# Mutating a minibinder against an Acinetobacter phosphotransferase

A largely helical patch on an Acinetobacter phosphotransferase, mixing nonpolar side chains with lysines and tyrosines, is the surface this 64-residue minibinder covers. All structures and outcomes here are computed predictions, and none comes from an experiment.

Target sequence: MHAALKDFKLERAFVRDHAYWYNVAQEIKPSLNAADKVLLGKLLGLYEALTAVYPDRPRGFIHSDLFRDNTLFEGDQLKGILDFYELNKDEFLFDIAITLNDFCTNYPEVTLNAEKANAFLKAYETVRPLTEDEKSCLELYLAMAAGRFWMMRLQVAQKNAAEGRTGEDILQKNPEEMRNMLIERLKFVTA

Starting binder: SDDLFDFAINLLEYLYLLRVIKSKRFKNFSEERKKRIKSIFDRLEEEFKKNGVDVEELKKKFLS

Here is the predicted structure of the unmutated complex.
Amino acid sequence: MHAALKDFKLERAFVRDHAYWYNVAQEIKPSLNAADKVLLGKLLGLYEALTAVYPDRPRGFIHSDLFRDNTLFEGDQLKGILDFYELNKDEFLFDIAITLNDFCTNYPEVTLNAEKANAFLKAYETVRPLTEDEKSCLELYLAMAAGRFWMMRLQVAQKNAAEGRTGEDILQKNPEEMRNMLIERLKFVTA
Amino acid sequence: SDDLFDFAINLLEYLYLLRVIKSKRFKNFSEERKKRIKSIFDRLEEEFKKNGVDVEELKKKFLS
Repeated sequence: MHAALKDFKLERAFVRDHAYWYNVAQEIKPSLNAADKVLLGKLLGLYEALTAVYPDRPRGFIHSDLFRDNTLFEGDQLKGILDFYELNKDEFLFDIAITLNDFCTNYPEVTLNAEKANAFLKAYETVRPLTEDEKSCLELYLAMAAGRFWMMRLQVAQKNAAEGRTGEDILQKNPEEMRNMLIERLKFVTA
Repeated sequence: SDDLFDFAINLLEYLYLLRVIKSKRFKNFSEERKKRIKSIFDRLEEEFKKNGVDVEELKKKFLS
């Protein structure tokens, strides 16, 4: 089994974003214990499957002023959402997922706040309706967004450790929060 | 081990596609979408077989 698994690699051309995150995962993998290797592998496997099943996921920019009338987000939280959308060019669904994870999460348990998430999605759809494929992938994209930040925080922590930075340890955001969020979001991905 | 990561990716992709193919929703997909999904699934199944995996036993366990 181990030798057979060692030879079990698919020769595939990754779509641009898939190859990037697969490569990031390969870079951080040596520092992961077995449970975390399995966790990350599960995420990436589901990401491959569901994006193949549900391909209708548009890309582009959304101007942040489109959310100005939403009453559930105030002050610096609303400004943060608006600034994020002005600066991003990605699949719209990733932008939505990042926003929901950042601004619609209960702490400390990192569960999604359904009332805030639904209010955001309702407001969003007055500007751009979600495709049926996007609706089917939302839970996966919430998990993938958390997983992307988990991988990035691990990558930063790995680089700082390799370079002996101690006076800059202040700037390593906690990877555990994103790991816990990934675990919570995966509970809702149907498989 | 490093093999565990890649195995988990391929296993989860394979098993989830199997569940989709067996679903009522799959019957309603366009022929183009059905062919794309089946093509990916068949490639994964072939690779599992090449690597000595008893895919029929695996599918039985997952679908039960």

Each candidate adds one mutation to the incumbent, the best design so far, and is compared with it. Mutations always refer to the binder.

## F7Y

What does a hydroxyl on F7, in helix 1, do? Predicted affinity stays level. Neither ring makes steady contact with the target, so the starting design remains the incumbent.

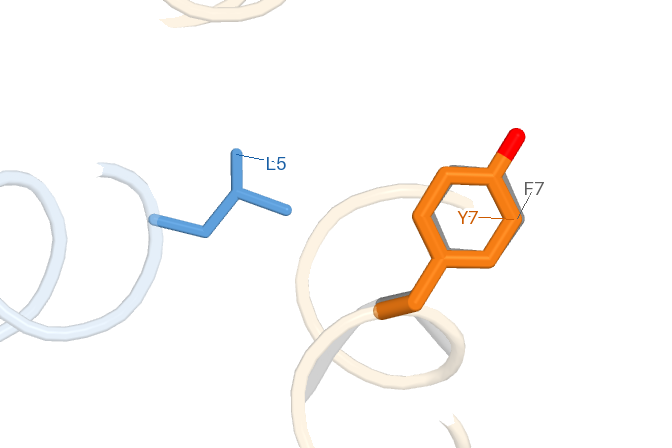
F7Y near target L5, with the old side chain gray, the new one orange and target residues blue. Only one of the repeated predictions is pictured each time, with dashes for its possible hydrogen bonds; the text follows the consensus of the predictions, so the two can differ.

## E47D

Does shortening E47 in helix 3 matter? No real change is predicted. Both acids lack lasting target contacts, and a new hydrogen bond from binder Y16 to the backbone of target A191 brings no evident benefit.

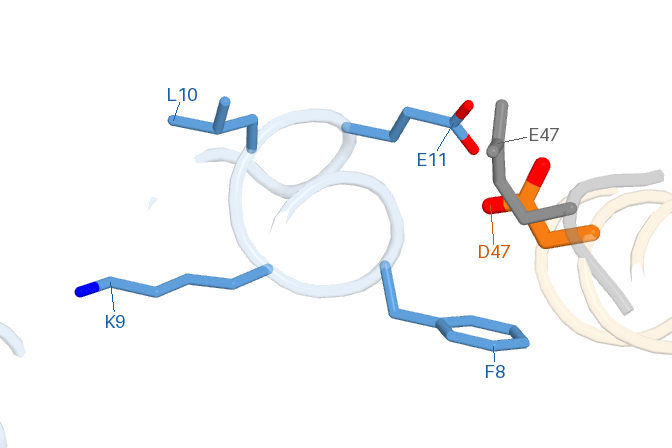
E47D with target F8, K9, L10 and E11.

## D3E

What about lengthening D3 in the opening loop? Predicted affinity holds steady. Neither residue engages the target consistently, and the contacts gained and lost elsewhere may cancel out.

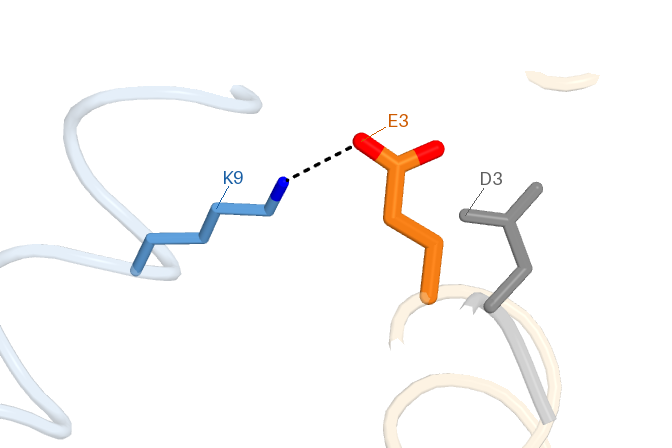
E3 near target K9, with the old binder overlaid on the new pose to show D3E.

## R43Q

How does neutral glutamine compare with R43 in helix 3? It brings a large predicted loss. The binder adopts a different pose, although neither side chain steadily touches the target. The contacts do not explain this, and R43 stays.

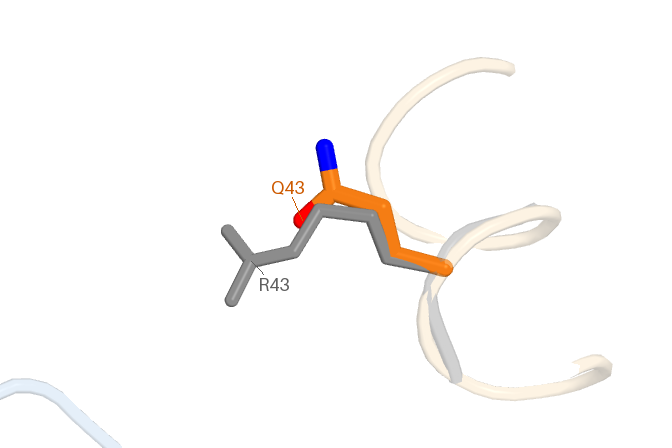
R43Q, with the old binder overlaid on the new pose.

## R19M

What follows when R19 in helix 1 becomes methionine? Predicted affinity falls sharply. The arginine rests against target A191, whereas the candidate cannot be placed reliably. Methionine is long but uncharged, so the charge may matter, perhaps because A191 ends the target chain shown.

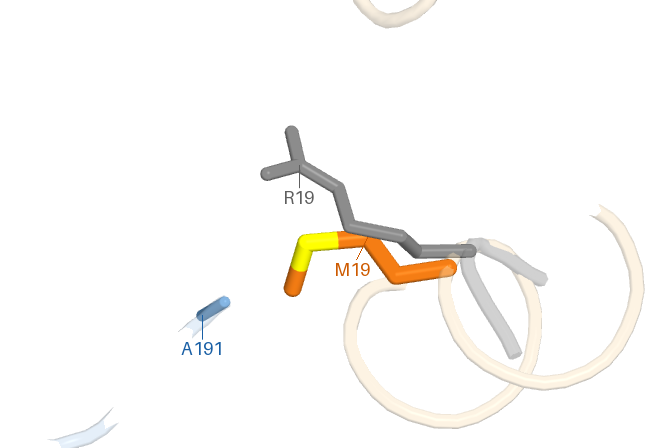
R19M beside target A191, with the variant overlaid on the earlier pose.

## L44I

Does swapping L44 in helix 3 for its isomer make a difference? Essentially none is predicted. Neither residue holds a target contact. Binder D2 gains a salt bridge to target K29 while binder F5 leaves target Q26, and the incumbent stands.

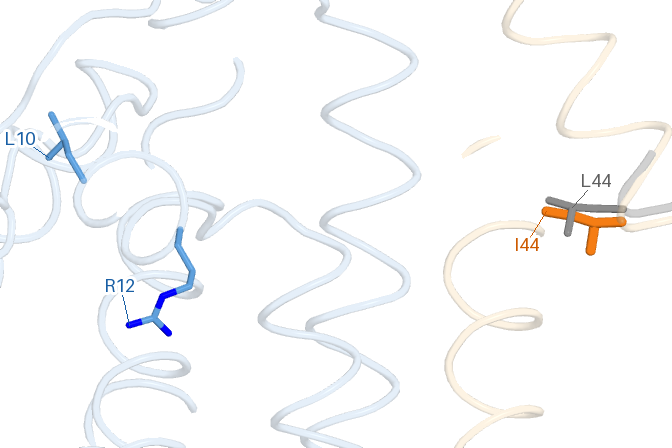
L44I with target L10 and R12.

## E13G

What happens when E13 in helix 1 loses its side chain? The result is a predicted gain. The glutamate lies against target G45, E48 and A49, bringing two negative charges together. Glycine only grazes G45 and A49. Relief of repulsion or crowding probably outweighs glycine's usual cost to helix stability. E13G joins the incumbent.

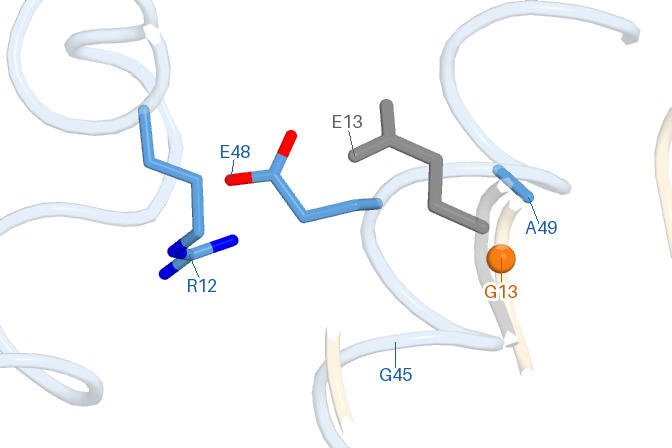
E13G with target R12, G45, E48 and A49.

## R33F

How does phenylalanine fare in place of R33 in helix 3? It is expected to reduce affinity greatly. The arginine forms a salt bridge with target D133, hydrogen-bonds to the backbone of target V53 and touches target P55. Phenylalanine can make neither polar interaction, which may be why no dependable pose emerges.

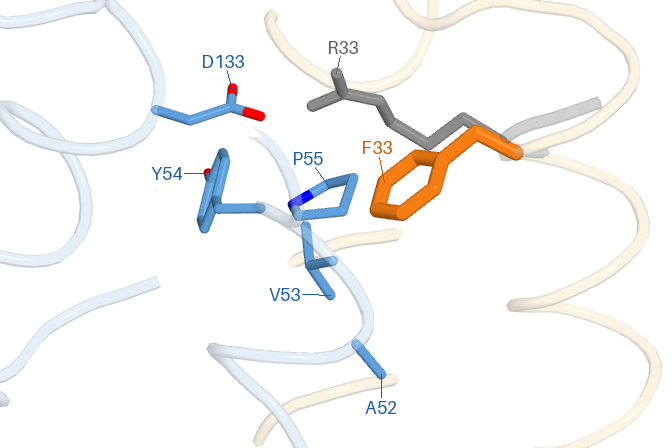
R33F near target V53, P55 and D133, with the variant overlaid on the earlier pose.

## L17Y

What does a ring at L17 in helix 1 do? Predicted affinity is about the same. Leucine touches target A49, and tyrosine reaches target V53 as well. There seems to be room for the bulk but no reward, so L17 stays.

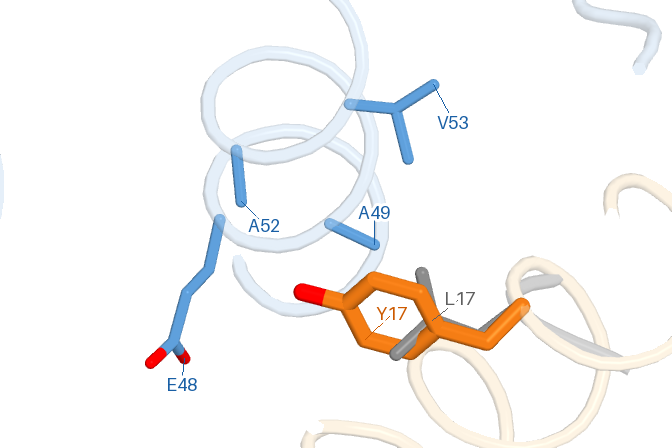
L17Y with target E48, A49, A52 and V53.

## F29G

What happens when F29, in the loop before helix 3, becomes glycine? A large predicted loss follows. The ring sits against target V53 and Y54, and without it the binder's placement becomes uncertain. Glycine removes that nonpolar surface and probably loosens the loop.

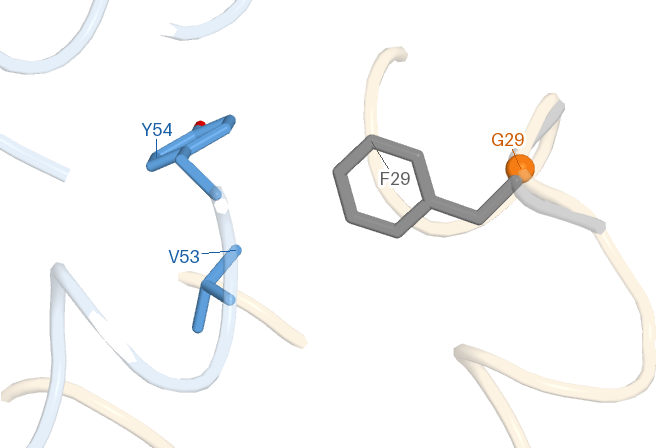
F29G near target V53 and Y54, with the variant overlaid on the earlier pose.

## Y16H

How does histidine compare with Y16 in helix 1? Predicted affinity falls steeply. In the incumbent, the tyrosine nestles among target L46, A49, L50, T190 and A191, but the candidate finds no convincing pose. A smaller, more polar ring probably suits this mostly nonpolar site poorly.

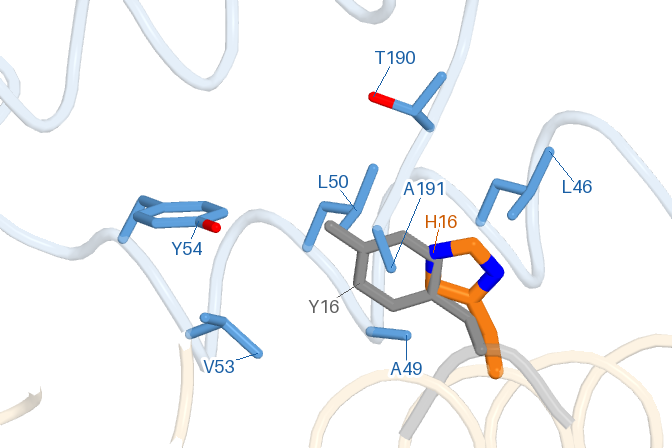
Y16H with target L46, A49, L50, T190 and A191.

## R36W

What does tryptophan do at R36 in helix 3? It causes a large predicted loss. The arginine hydrogen-bonds to the backbone of target A52 and leans on target P55, whereas tryptophan merely brushes A52. Binder Y16 also slips off target A49 and L50, suggesting that the disturbance spreads.

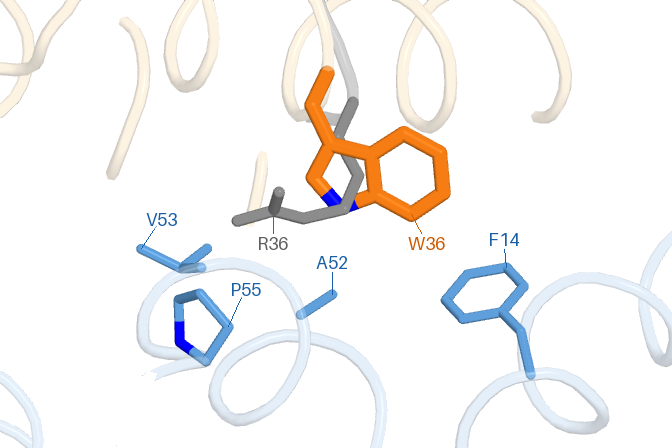
R36W with target F14, A52, V53 and P55.

## D3Y

What if D3 in the opening loop becomes tyrosine? Predicted affinity drops heavily. In this incumbent the aspartate touches target L5, a contact tyrosine does not keep. Binder D2 gains a salt bridge to target K37, so the contacts leave the size of the loss unexplained.

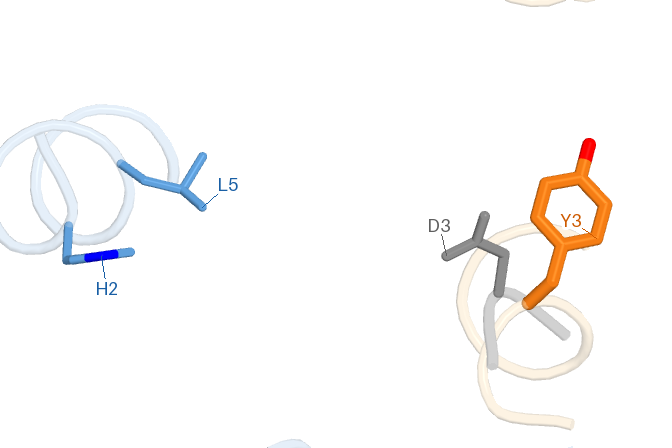
D3Y with target H2 and L5.

## D3F

And phenylalanine at the same position? This too is expected to reduce affinity greatly. The contact with target L5 goes, and binder D6 and I9 lose their hold on target Y22. Since glutamate is tolerated in the starting design and both rings fare badly here, position 3 may favor an acid. D3 stays.

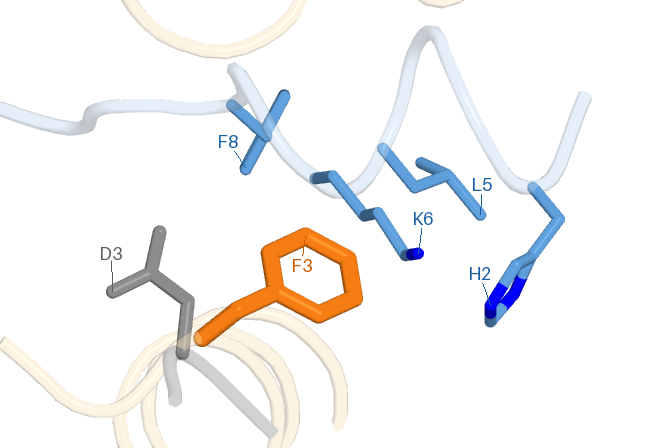
D3F with target H2, L5, K6 and F8.

## L12V

What comes of trimming L12 in helix 1 to valine? Predicted affinity rises. Leucine touches target K42, and valine keeps that contact while adding target L46. The shorter, branched side chain may fit more snugly against the target helix. L12V is carried forward alongside E13G.

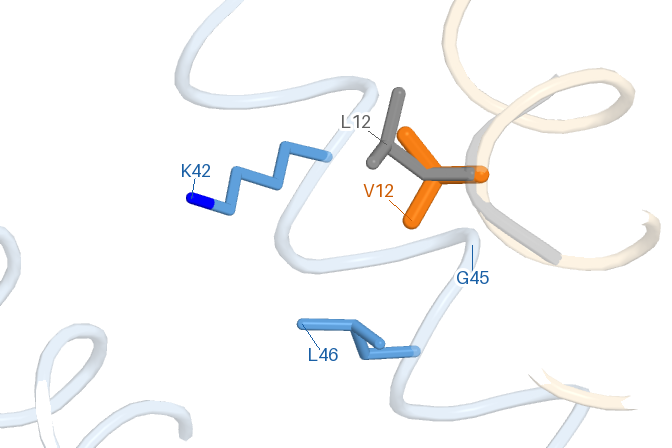
L12V with target K42, G45 and L46.

## I9Y

How does tyrosine fare at I9 in helix 1? The outcome is a predicted loss. Isoleucine fits against target Y22, G41, L44 and G45. Tyrosine retains these and adds hydrogen bonds to target H18 and E48, but binder F5 leaves target Q26 and binder D6 loses its hydrogen bond to target Y22. The ring may displace its neighbors at a cost the new bonds cannot repay.

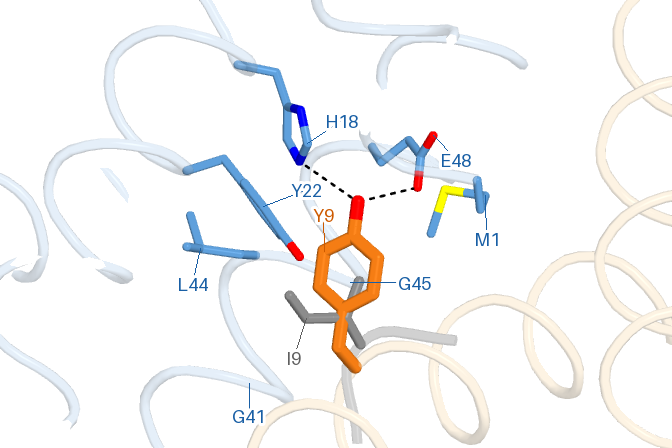
I9Y with target H18, Y22, L44 and E48.

## F29Y

What does a hydroxyl on loop residue F29 do? Predicted affinity barely moves. Tyrosine trades the packing against target V53 and Y54 for a hydrogen bond to Y54, and binder V20 loses contact with V53. Set beside F29G, this suggests that having a ring matters more than its exact contacts. F29 stays.

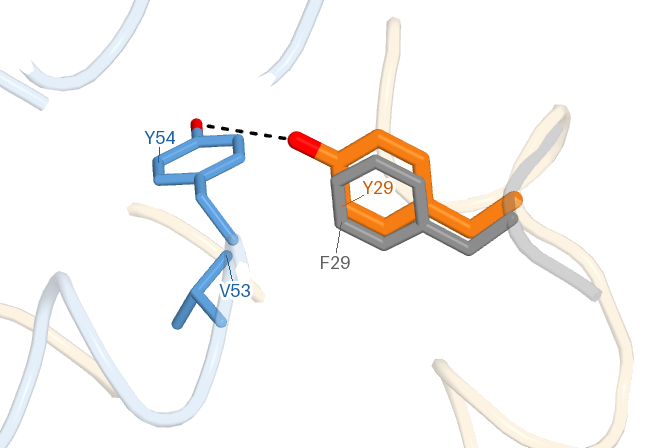
F29Y with target V53 and Y54.

## The final design

The best design combines E13G and L12V. It shows a large predicted gain over the start, and its interface is modelled with confidence.

Final binder: SDDLFDFAINLVGYLYLLRVIKSKRFKNFSEERKKRIKSIFDRLEEEFKKNGVDVEELKKKFLS

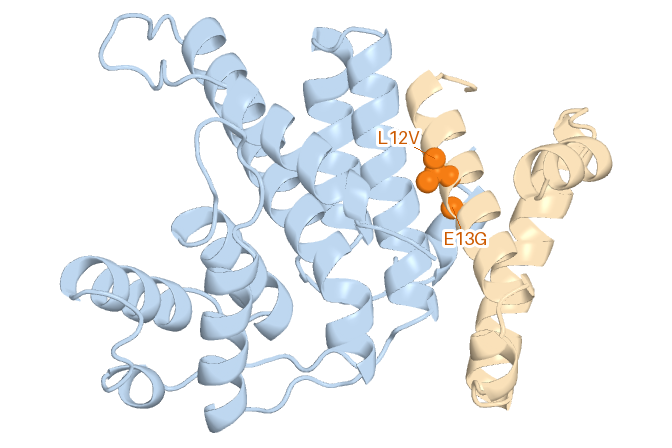
The final complex, with the target pale blue, the binder pale orange and the E13G and L12V changes as orange spheres.

## What this target wants

Along binder helix 1, the predictions favor a close nonpolar fit. F5 and I9 cover target Y22, G41 and L44, although F5 itself is untested. Compact residues suit positions 12 and 13: valine against target K42 and L46, and glycine near target G45 and A49. Position 16 favors tyrosine over histidine against target L46 and L50.

Farther along, the predictions favor an aromatic ring at binder position 29, beside target V53 and Y54. They also favor arginine at 19 near target A191, at 33 for target D133 and the V53 backbone, and at 36 for the target A52 backbone.

The predictions argue against an acid at binder position 13 facing target E48, rings at 3, tyrosine at 9, and uncharged replacements for those arginines. Binder positions 7, 44 and 47 tolerate conservative mutations, but R43 is worth keeping even without a steady target contact.